# Designing a minibinder against a WXG100 family protein

The target, a WXG100 family type VII secretion protein: MTITTAVNEAKDDLDTALGEAQRLELLLPPMLSDLQRYFGGSDDTLAQIGHALDIVHAKLRKVRASL

The starting binder, an 86-residue minibinder: SLEEVAKRHHYLYYFLRDEDVRKALRLMSRAVKEDDPKAARKLEILADAAEEVRDMDEEEFERKYGNNPEAIMELAKKLWEKLRAN

The site ran along two target helices and the loop between them. Nonpolar target residues such as Leu24, Leu27, Met31, Leu35, Phe39, Ile49 and Val56 offered surface to bury, while Glu20, Asp34 and Lys59 supplied charges. The starting binder met them with its first, second, third and fifth helices.

All structures and binding outcomes here were computed, and none was measured. Every swap was made in the binder, starting from the best design so far.

## Design 1: His9Tyr

All told, the His9Tyr variant was predicted to bind the target more weakly. In the binder's first helix, His9 had rested against target Met31 and Leu35, but tyrosine kept only Leu35. Farther off, binder Lys42 lost its hydrogen bonds to target Thr45 and Gln48. The larger ring may have shifted how the binder sat.

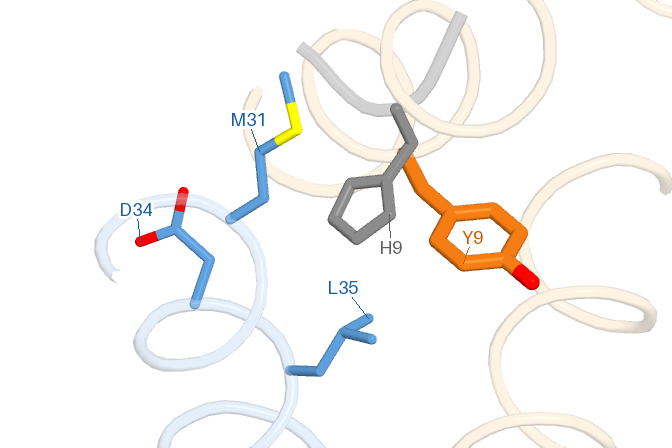
His9Tyr beside target Met31, Asp34 and Leu35, with the old side chain gray, the new one orange and target residues blue. These views use one predicted model apiece and draw its polar contacts as dashes; the description keeps to bonds found in a majority of the models.

## Design 2: His9Gln and Ala31Leu

The predicted outcome of His9Gln with Ala31Leu was an improvement, and both were carried forward. Gln9 still touched target Leu35, and its flexible amide hydrogen-bonded to the backbone of target Met31. In the second helix, binder Leu31 kept alanine's backbone hydrogen bond to target Lys59 and extended to the nonpolar Val56 and Leu60. Either swap could have supplied the gain.

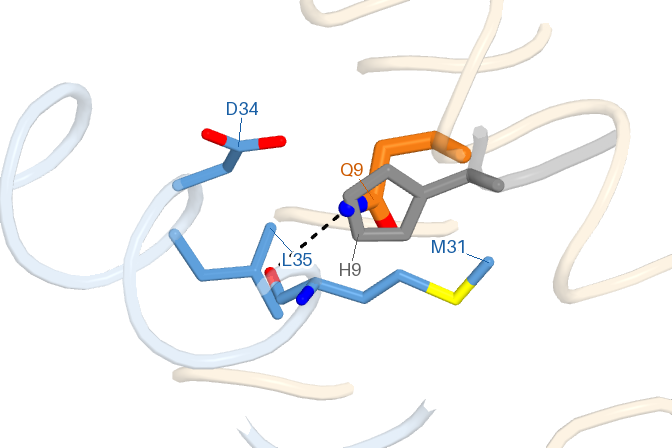
His9Gln beside target Met31, Asp34 and Leu35.

## Design 3: Leu25Phe, Leu46Tyr and Ala76Arg

The sequence containing Leu25Phe, Leu46Tyr and Ala76Arg bound far more loosely in the model, with no reliable placement on the target. Binder Leu25 and Leu46 had met target Leu24 and Leu28, respectively, and Ala76 had grazed target Leu35 and Phe39. All three replacements were bulkier, so crowding was plausible, as was the cost of a charge beside nonpolar residues.

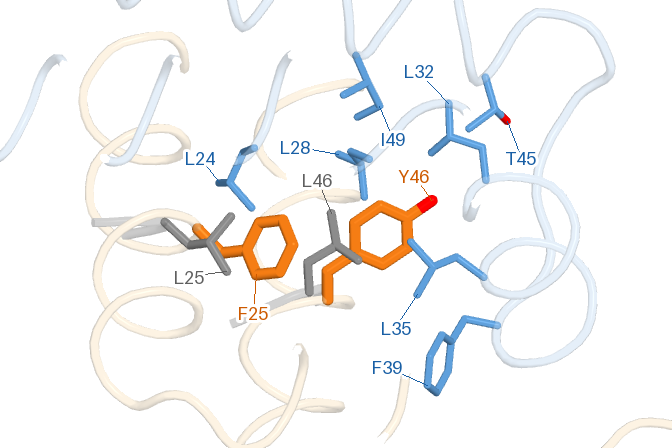
Leu46Tyr and Leu25Phe, with target residues including Leu24, Leu28 and Ile49.

## Design 4: Met56Leu

The Met56Leu variant was expected to bind about as strongly as the best design so far, and was not kept. Position 56 lay in a binder loop, where neither side chain made lasting contact with the target.

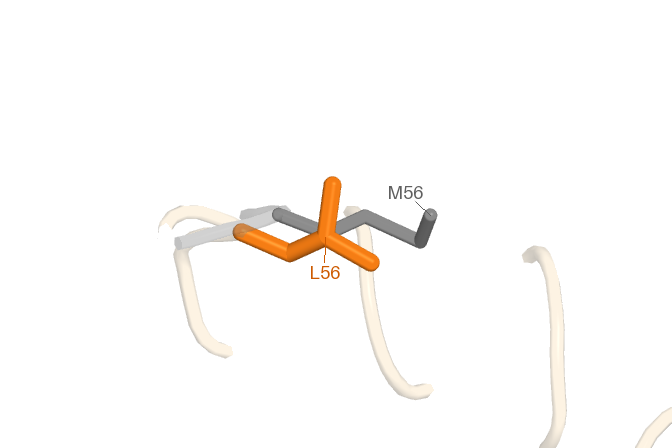
Met56Leu, with no target residue near enough to be drawn.

## Design 5: Asp35Tyr

The computed outcome of Asp35Tyr was a large loss, and the complex could not be modelled with confidence. Asp35, in the binder's second helix, had touched target Ile55 and formed a salt bridge with target Lys59. Tyrosine removed the negative charge and added a bulky ring. This lone swap suggested that the position needed an acid, a slimmer side chain, or both.

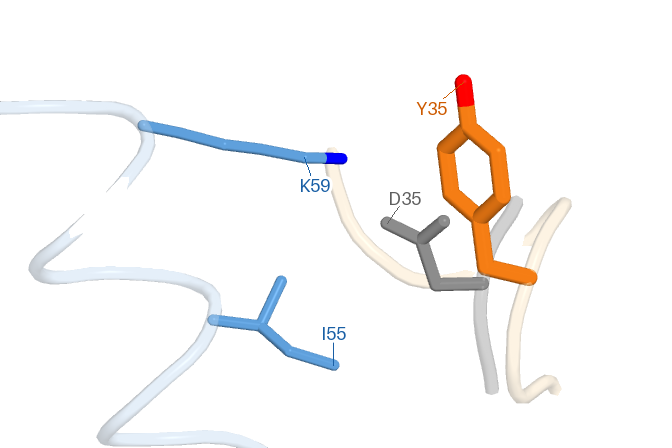
Asp35Tyr laid onto the earlier design's pose, beside target Ile55 and Lys59.

## Design 6: Leu31Phe and Ala76Thr

The sequence containing Leu31Phe and Ala76Thr was predicted to bind more loosely. Binder Phe31 retained target Leu60 and the backbone hydrogen bond to Lys59 but lost Val56, perhaps because a flat ring fitted less well than branched leucine. Binder Thr76 sat more closely against target Leu35 and Phe39 than alanine had, yet the pair still fell behind.

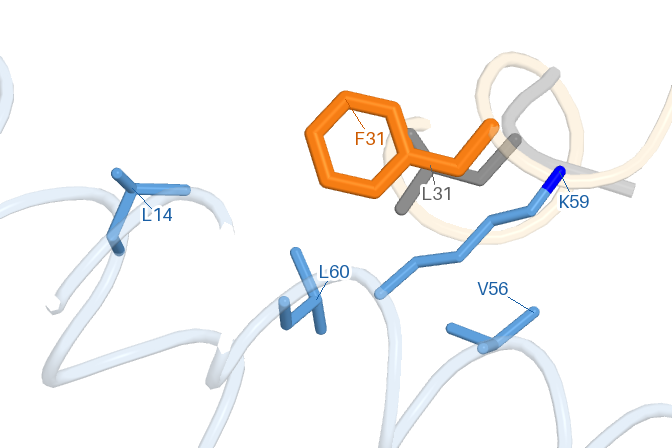
Leu31Phe beside target Val56, Lys59 and Leu60.

## Design 7: Phe15His, Leu46Met and Ala76Phe

Overall, the variant with Phe15His, Leu46Met and Ala76Phe bound more weakly in the prediction. Binder Phe15 had covered target Arg23, Leu24 and Leu27, whereas the more polar histidine only brushed Arg23 and Leu27. Binder Met46 preserved the contact with target Leu28, and Phe76 reached target Met31 and Leu35. Reduced burial at position 15 was a plausible cause, though it was not isolated.

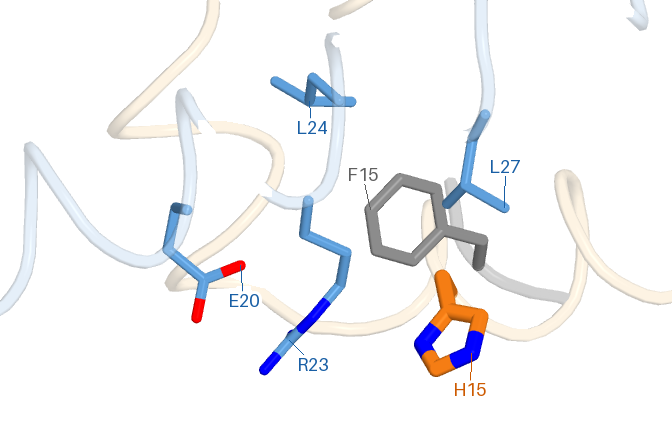
Phe15His beside target Glu20, Arg23, Leu24 and Leu27.

## Design 8: Arg8Val and Trp80Arg

For modelled engagement of the target, Arg8Val with Trp80Arg was a large loss, leaving no dependable pose. Binder Arg8 had made a salt bridge with target Asp34, which valine could not do. Trp80, in the fifth helix, had spread across target Leu35, Gln36, Phe39 and Thr45, and charged arginine was probably a poor substitute for that broad ring. Either loss might have sufficed.

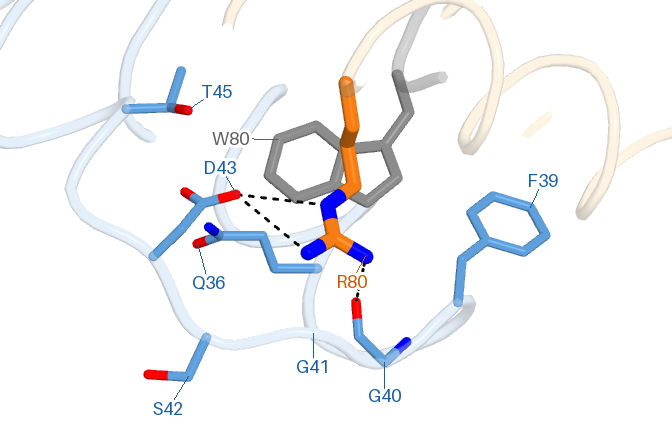
Trp80Arg near target Gln36, Phe39, Gly40 and Thr45.

## Design 9: Ala39Val and Leu79Gln

The sequence containing Ala39Val and Leu79Gln was computed to bind much more loosely, and its position on the target was uncertain. Binder Ala39 had only skimmed target Gln48 and Ala52, as binder Leu79 had target Leu35. Such light contacts did not explain the result. Valine may have lacked room, or glutamine may have unsettled the binder's own packing.

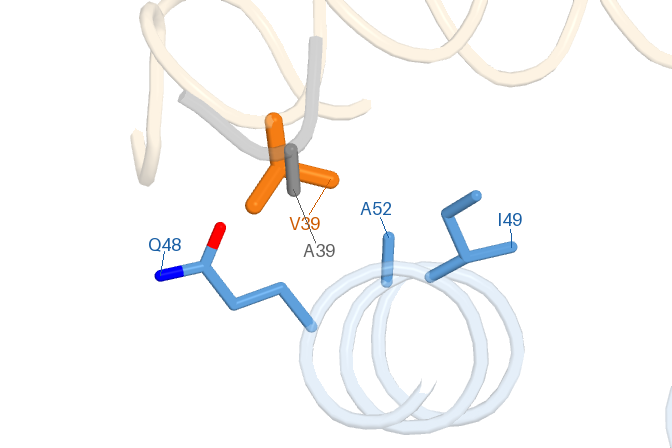
Ala39Val beside target Gln48, Ile49 and Ala52.

## Design 10: Phe15Val, Asp35Trp and Lys38Leu

The variant with Phe15Val, Asp35Trp and Lys38Leu was predicted to bind far more weakly, without a trustworthy pose. Valine offered less surface to target Arg23, Leu24 and Leu27, while binder Lys38 had hardly reached target Gln48. Tryptophan, like tyrosine earlier, put a large ring in place of the acid paired with target Lys59, making it a likely contributor.

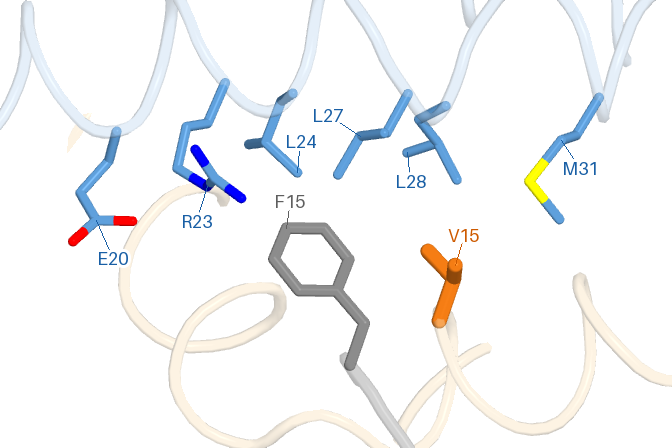
Phe15Val near target Arg23, Leu24 and Leu27.

## Design 11: Leu12Met, Val32Arg and Leu83His

The expected outcome of Leu12Met, Val32Arg and Leu83His was a large loss, and no convincing complex emerged. Binder Leu12 had contacted target Met31, and binder Leu83 target Thr45. Binder Val32 had nestled against target Ala52 and Ile55, a nonpolar spot that seemed ill suited to a long, charged arginine, although the three swaps could not be separated.

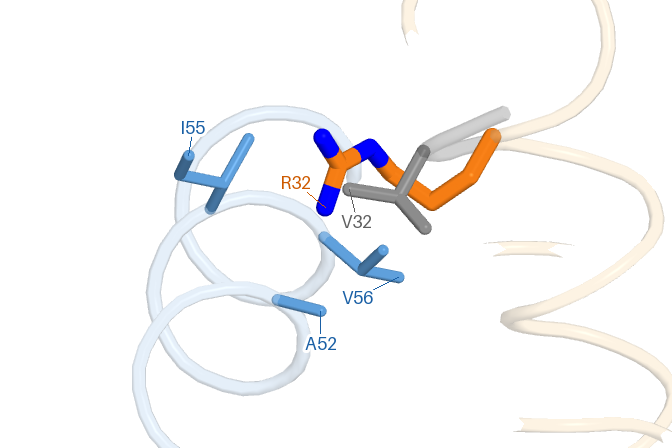
Val32Arg beside target Ala52, Ile55 and Val56.

## Design 12: Leu12Tyr

The sequence containing Leu12Tyr bound more tightly in the model and became the best design so far. Leucine, in the first helix, had reached only target Met31, while tyrosine spanned Leu27, Pro30 and Met31. Binder Tyr13 and Leu16 also gained contact with that methionine. A few contacts elsewhere lapsed, but the ring's wider coverage of nonpolar surface probably outweighed them.

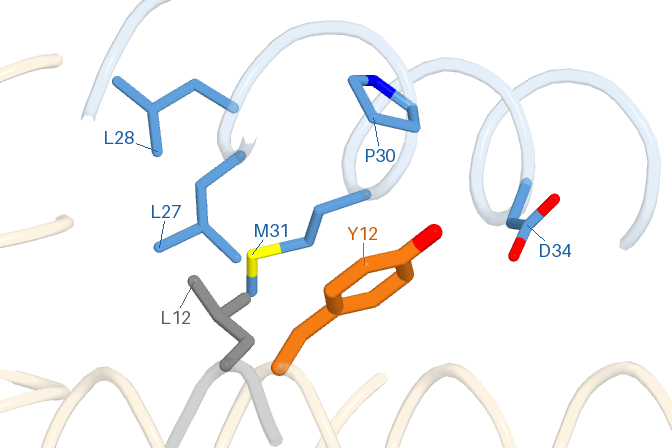
Leu12Tyr beside target Leu27, Pro30 and Met31.

## Design 13: Val21Arg, Met28Ala and Asp35Glu

Taken together, Val21Arg, Met28Ala and Asp35Glu, all in the second helix, were predicted to strengthen binding and were kept. Binder Val21 had scarcely met the target, whereas arginine formed a salt bridge with target Glu20, despite the like charge of target Arg23 nearby. Binder Glu35 preserved the contacts with target Ile55 and Lys59. Binder Ala28 gave up most of methionine's contact with target Leu24, Leu53 and Val56. The new bridge may have compensated, but no swap was tried alone.

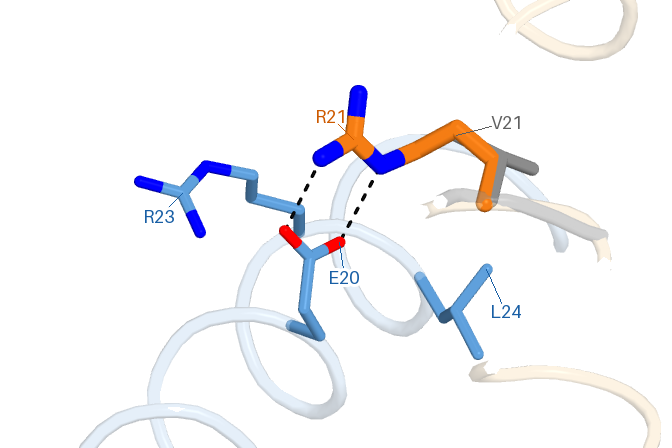
Val21Arg beside target Glu20, Arg23 and Leu24.

## Design 14: Tyr13Phe, Phe15Ile and Leu43Phe

The computed outcome of Tyr13Phe, Phe15Ile and Leu43Phe was an improvement, and all three were carried forward. Binder Phe13 settled against target Met31, which tyrosine by then only grazed. Binder Ile15 held target Leu27, the remaining partner of Phe15. In the third helix, Phe43 extended leucine's contact with target Ile49 to Ala52 and Leu53. Better nonpolar packing probably offset the hydrogen bonds that binder Lys42 lost to target Thr45 and Gln48.

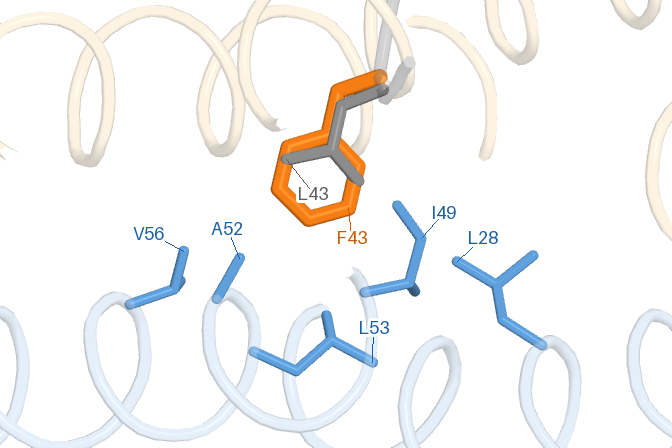
Leu43Phe beside target Ile49, Ala52 and Leu53.

## Design 15: Leu25Arg, Lys77Arg and Arg84Lys

The sequence containing Leu25Arg, Lys77Arg and Arg84Lys was predicted to bind far more loosely. Binder Arg25 still met target Leu24, and Arg77 still met target Phe39. Binder Lys84 brushed only Gly40 of the target loop that arginine had skirted. These small differences did not account for so large a drop, though a charge against Leu24 may have been costly.

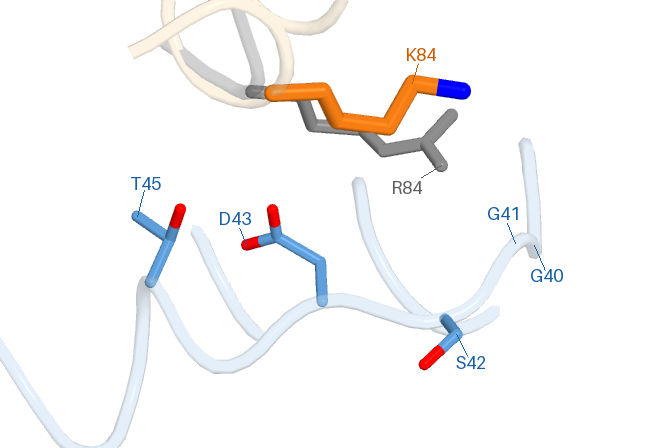
Arg84Lys near target Gly40, Gly41, Ser42, Asp43 and Thr45.

## Design 16: Asp20Gly, Arg21Ala and Leu31Ala

On balance, the variant with Asp20Gly, Arg21Ala and Leu31Ala bound more weakly in the model. Glycine removed a binder charge that had sat close to the like-charged target Glu20, but Ala21 forfeited the salt bridge to that same residue. Binder Ala31 kept its backbone hydrogen bond to target Lys59 while losing Val56 and Leu60. Both losses, and glycine's tendency to loosen helices, could have contributed.

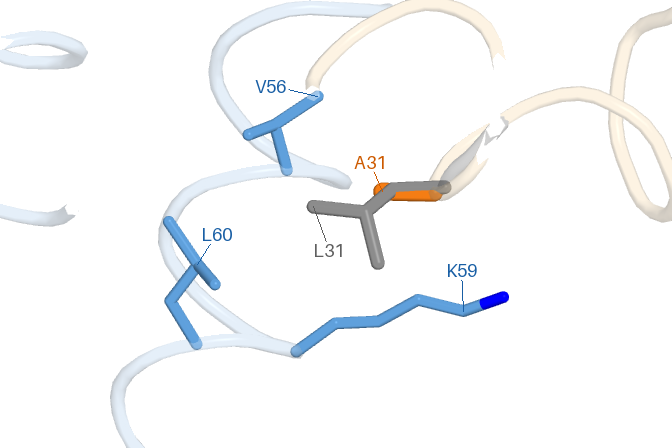
Leu31Ala beside target Val56, Lys59 and Leu60.

## Design 17: Glu19Arg, Asp20Ala and Arg63Glu

The predicted outcome of Glu19Arg, Asp20Ala and Arg63Glu was essentially no change, so they were not adopted. Binder positions 19 and 63 had no persistent target contact before or after. Ala20 removed the like-charge pairing with target Glu20 without evident benefit, suggesting that this repulsion cost little.

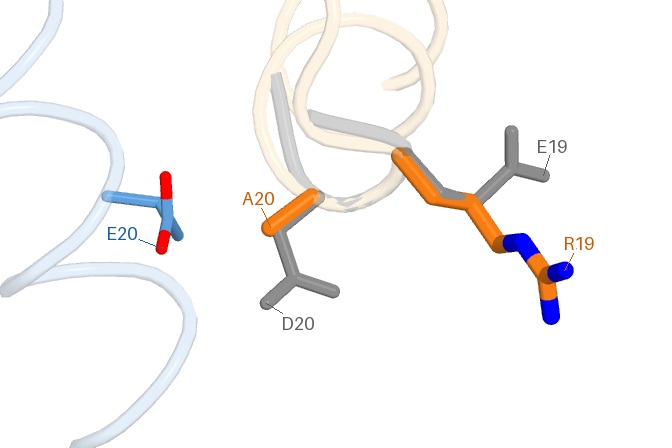
Asp20Ala and Glu19Arg, with target Glu20.

## The best design and what the target wants

Design 14 was the best overall, with a confidently modelled interface and far stronger predicted binding than the start. It carried His9Gln, Leu12Tyr, Tyr13Phe, Phe15Ile, Val21Arg, Met28Ala, Ala31Leu, Asp35Glu and Leu43Phe.

Its sequence: SLEEVAKRQHYYFYILRDEDRRKALRLASRLVKEEDPKAARKFEILADAAEEVRDMDEEEFERKYGNNPEAIMELAKKLWEKLRAN

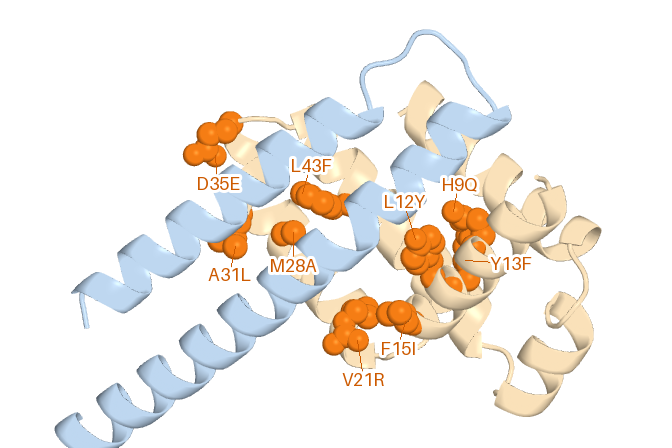
The whole final complex, with the target pale blue, the binder pale orange and the side chains that differ from the start as orange spheres.

The predictions favored broad nonpolar coverage of both target helices. Binder Tyr12, the only gain traced to a single swap, covered target Leu27, Pro30 and Met31, supported by Phe13, Ile15 and Leu16. On the other target helix, binder Leu31 suited Val56 and Leu60, Val32 met Ala52 and Ile55, and Phe43 covered Ile49, Ala52 and Leu53. Binder Trp80 remained across target Leu35 and Phe39.

Around that core, the favored designs paired opposite charges: binder Arg8 with target Asp34, Arg21 with target Glu20, and an acid at binder position 35 with target Lys59. Binder Gln9 added a hydrogen bond to the target backbone.

The clearest things to avoid were tyrosine at binder position 9 and large aromatic rings at 35. Less certainly, since these came with other swaps, the predictions disfavored arginine at binder positions 25, 32, 76 and 80, where it would face largely nonpolar target surface.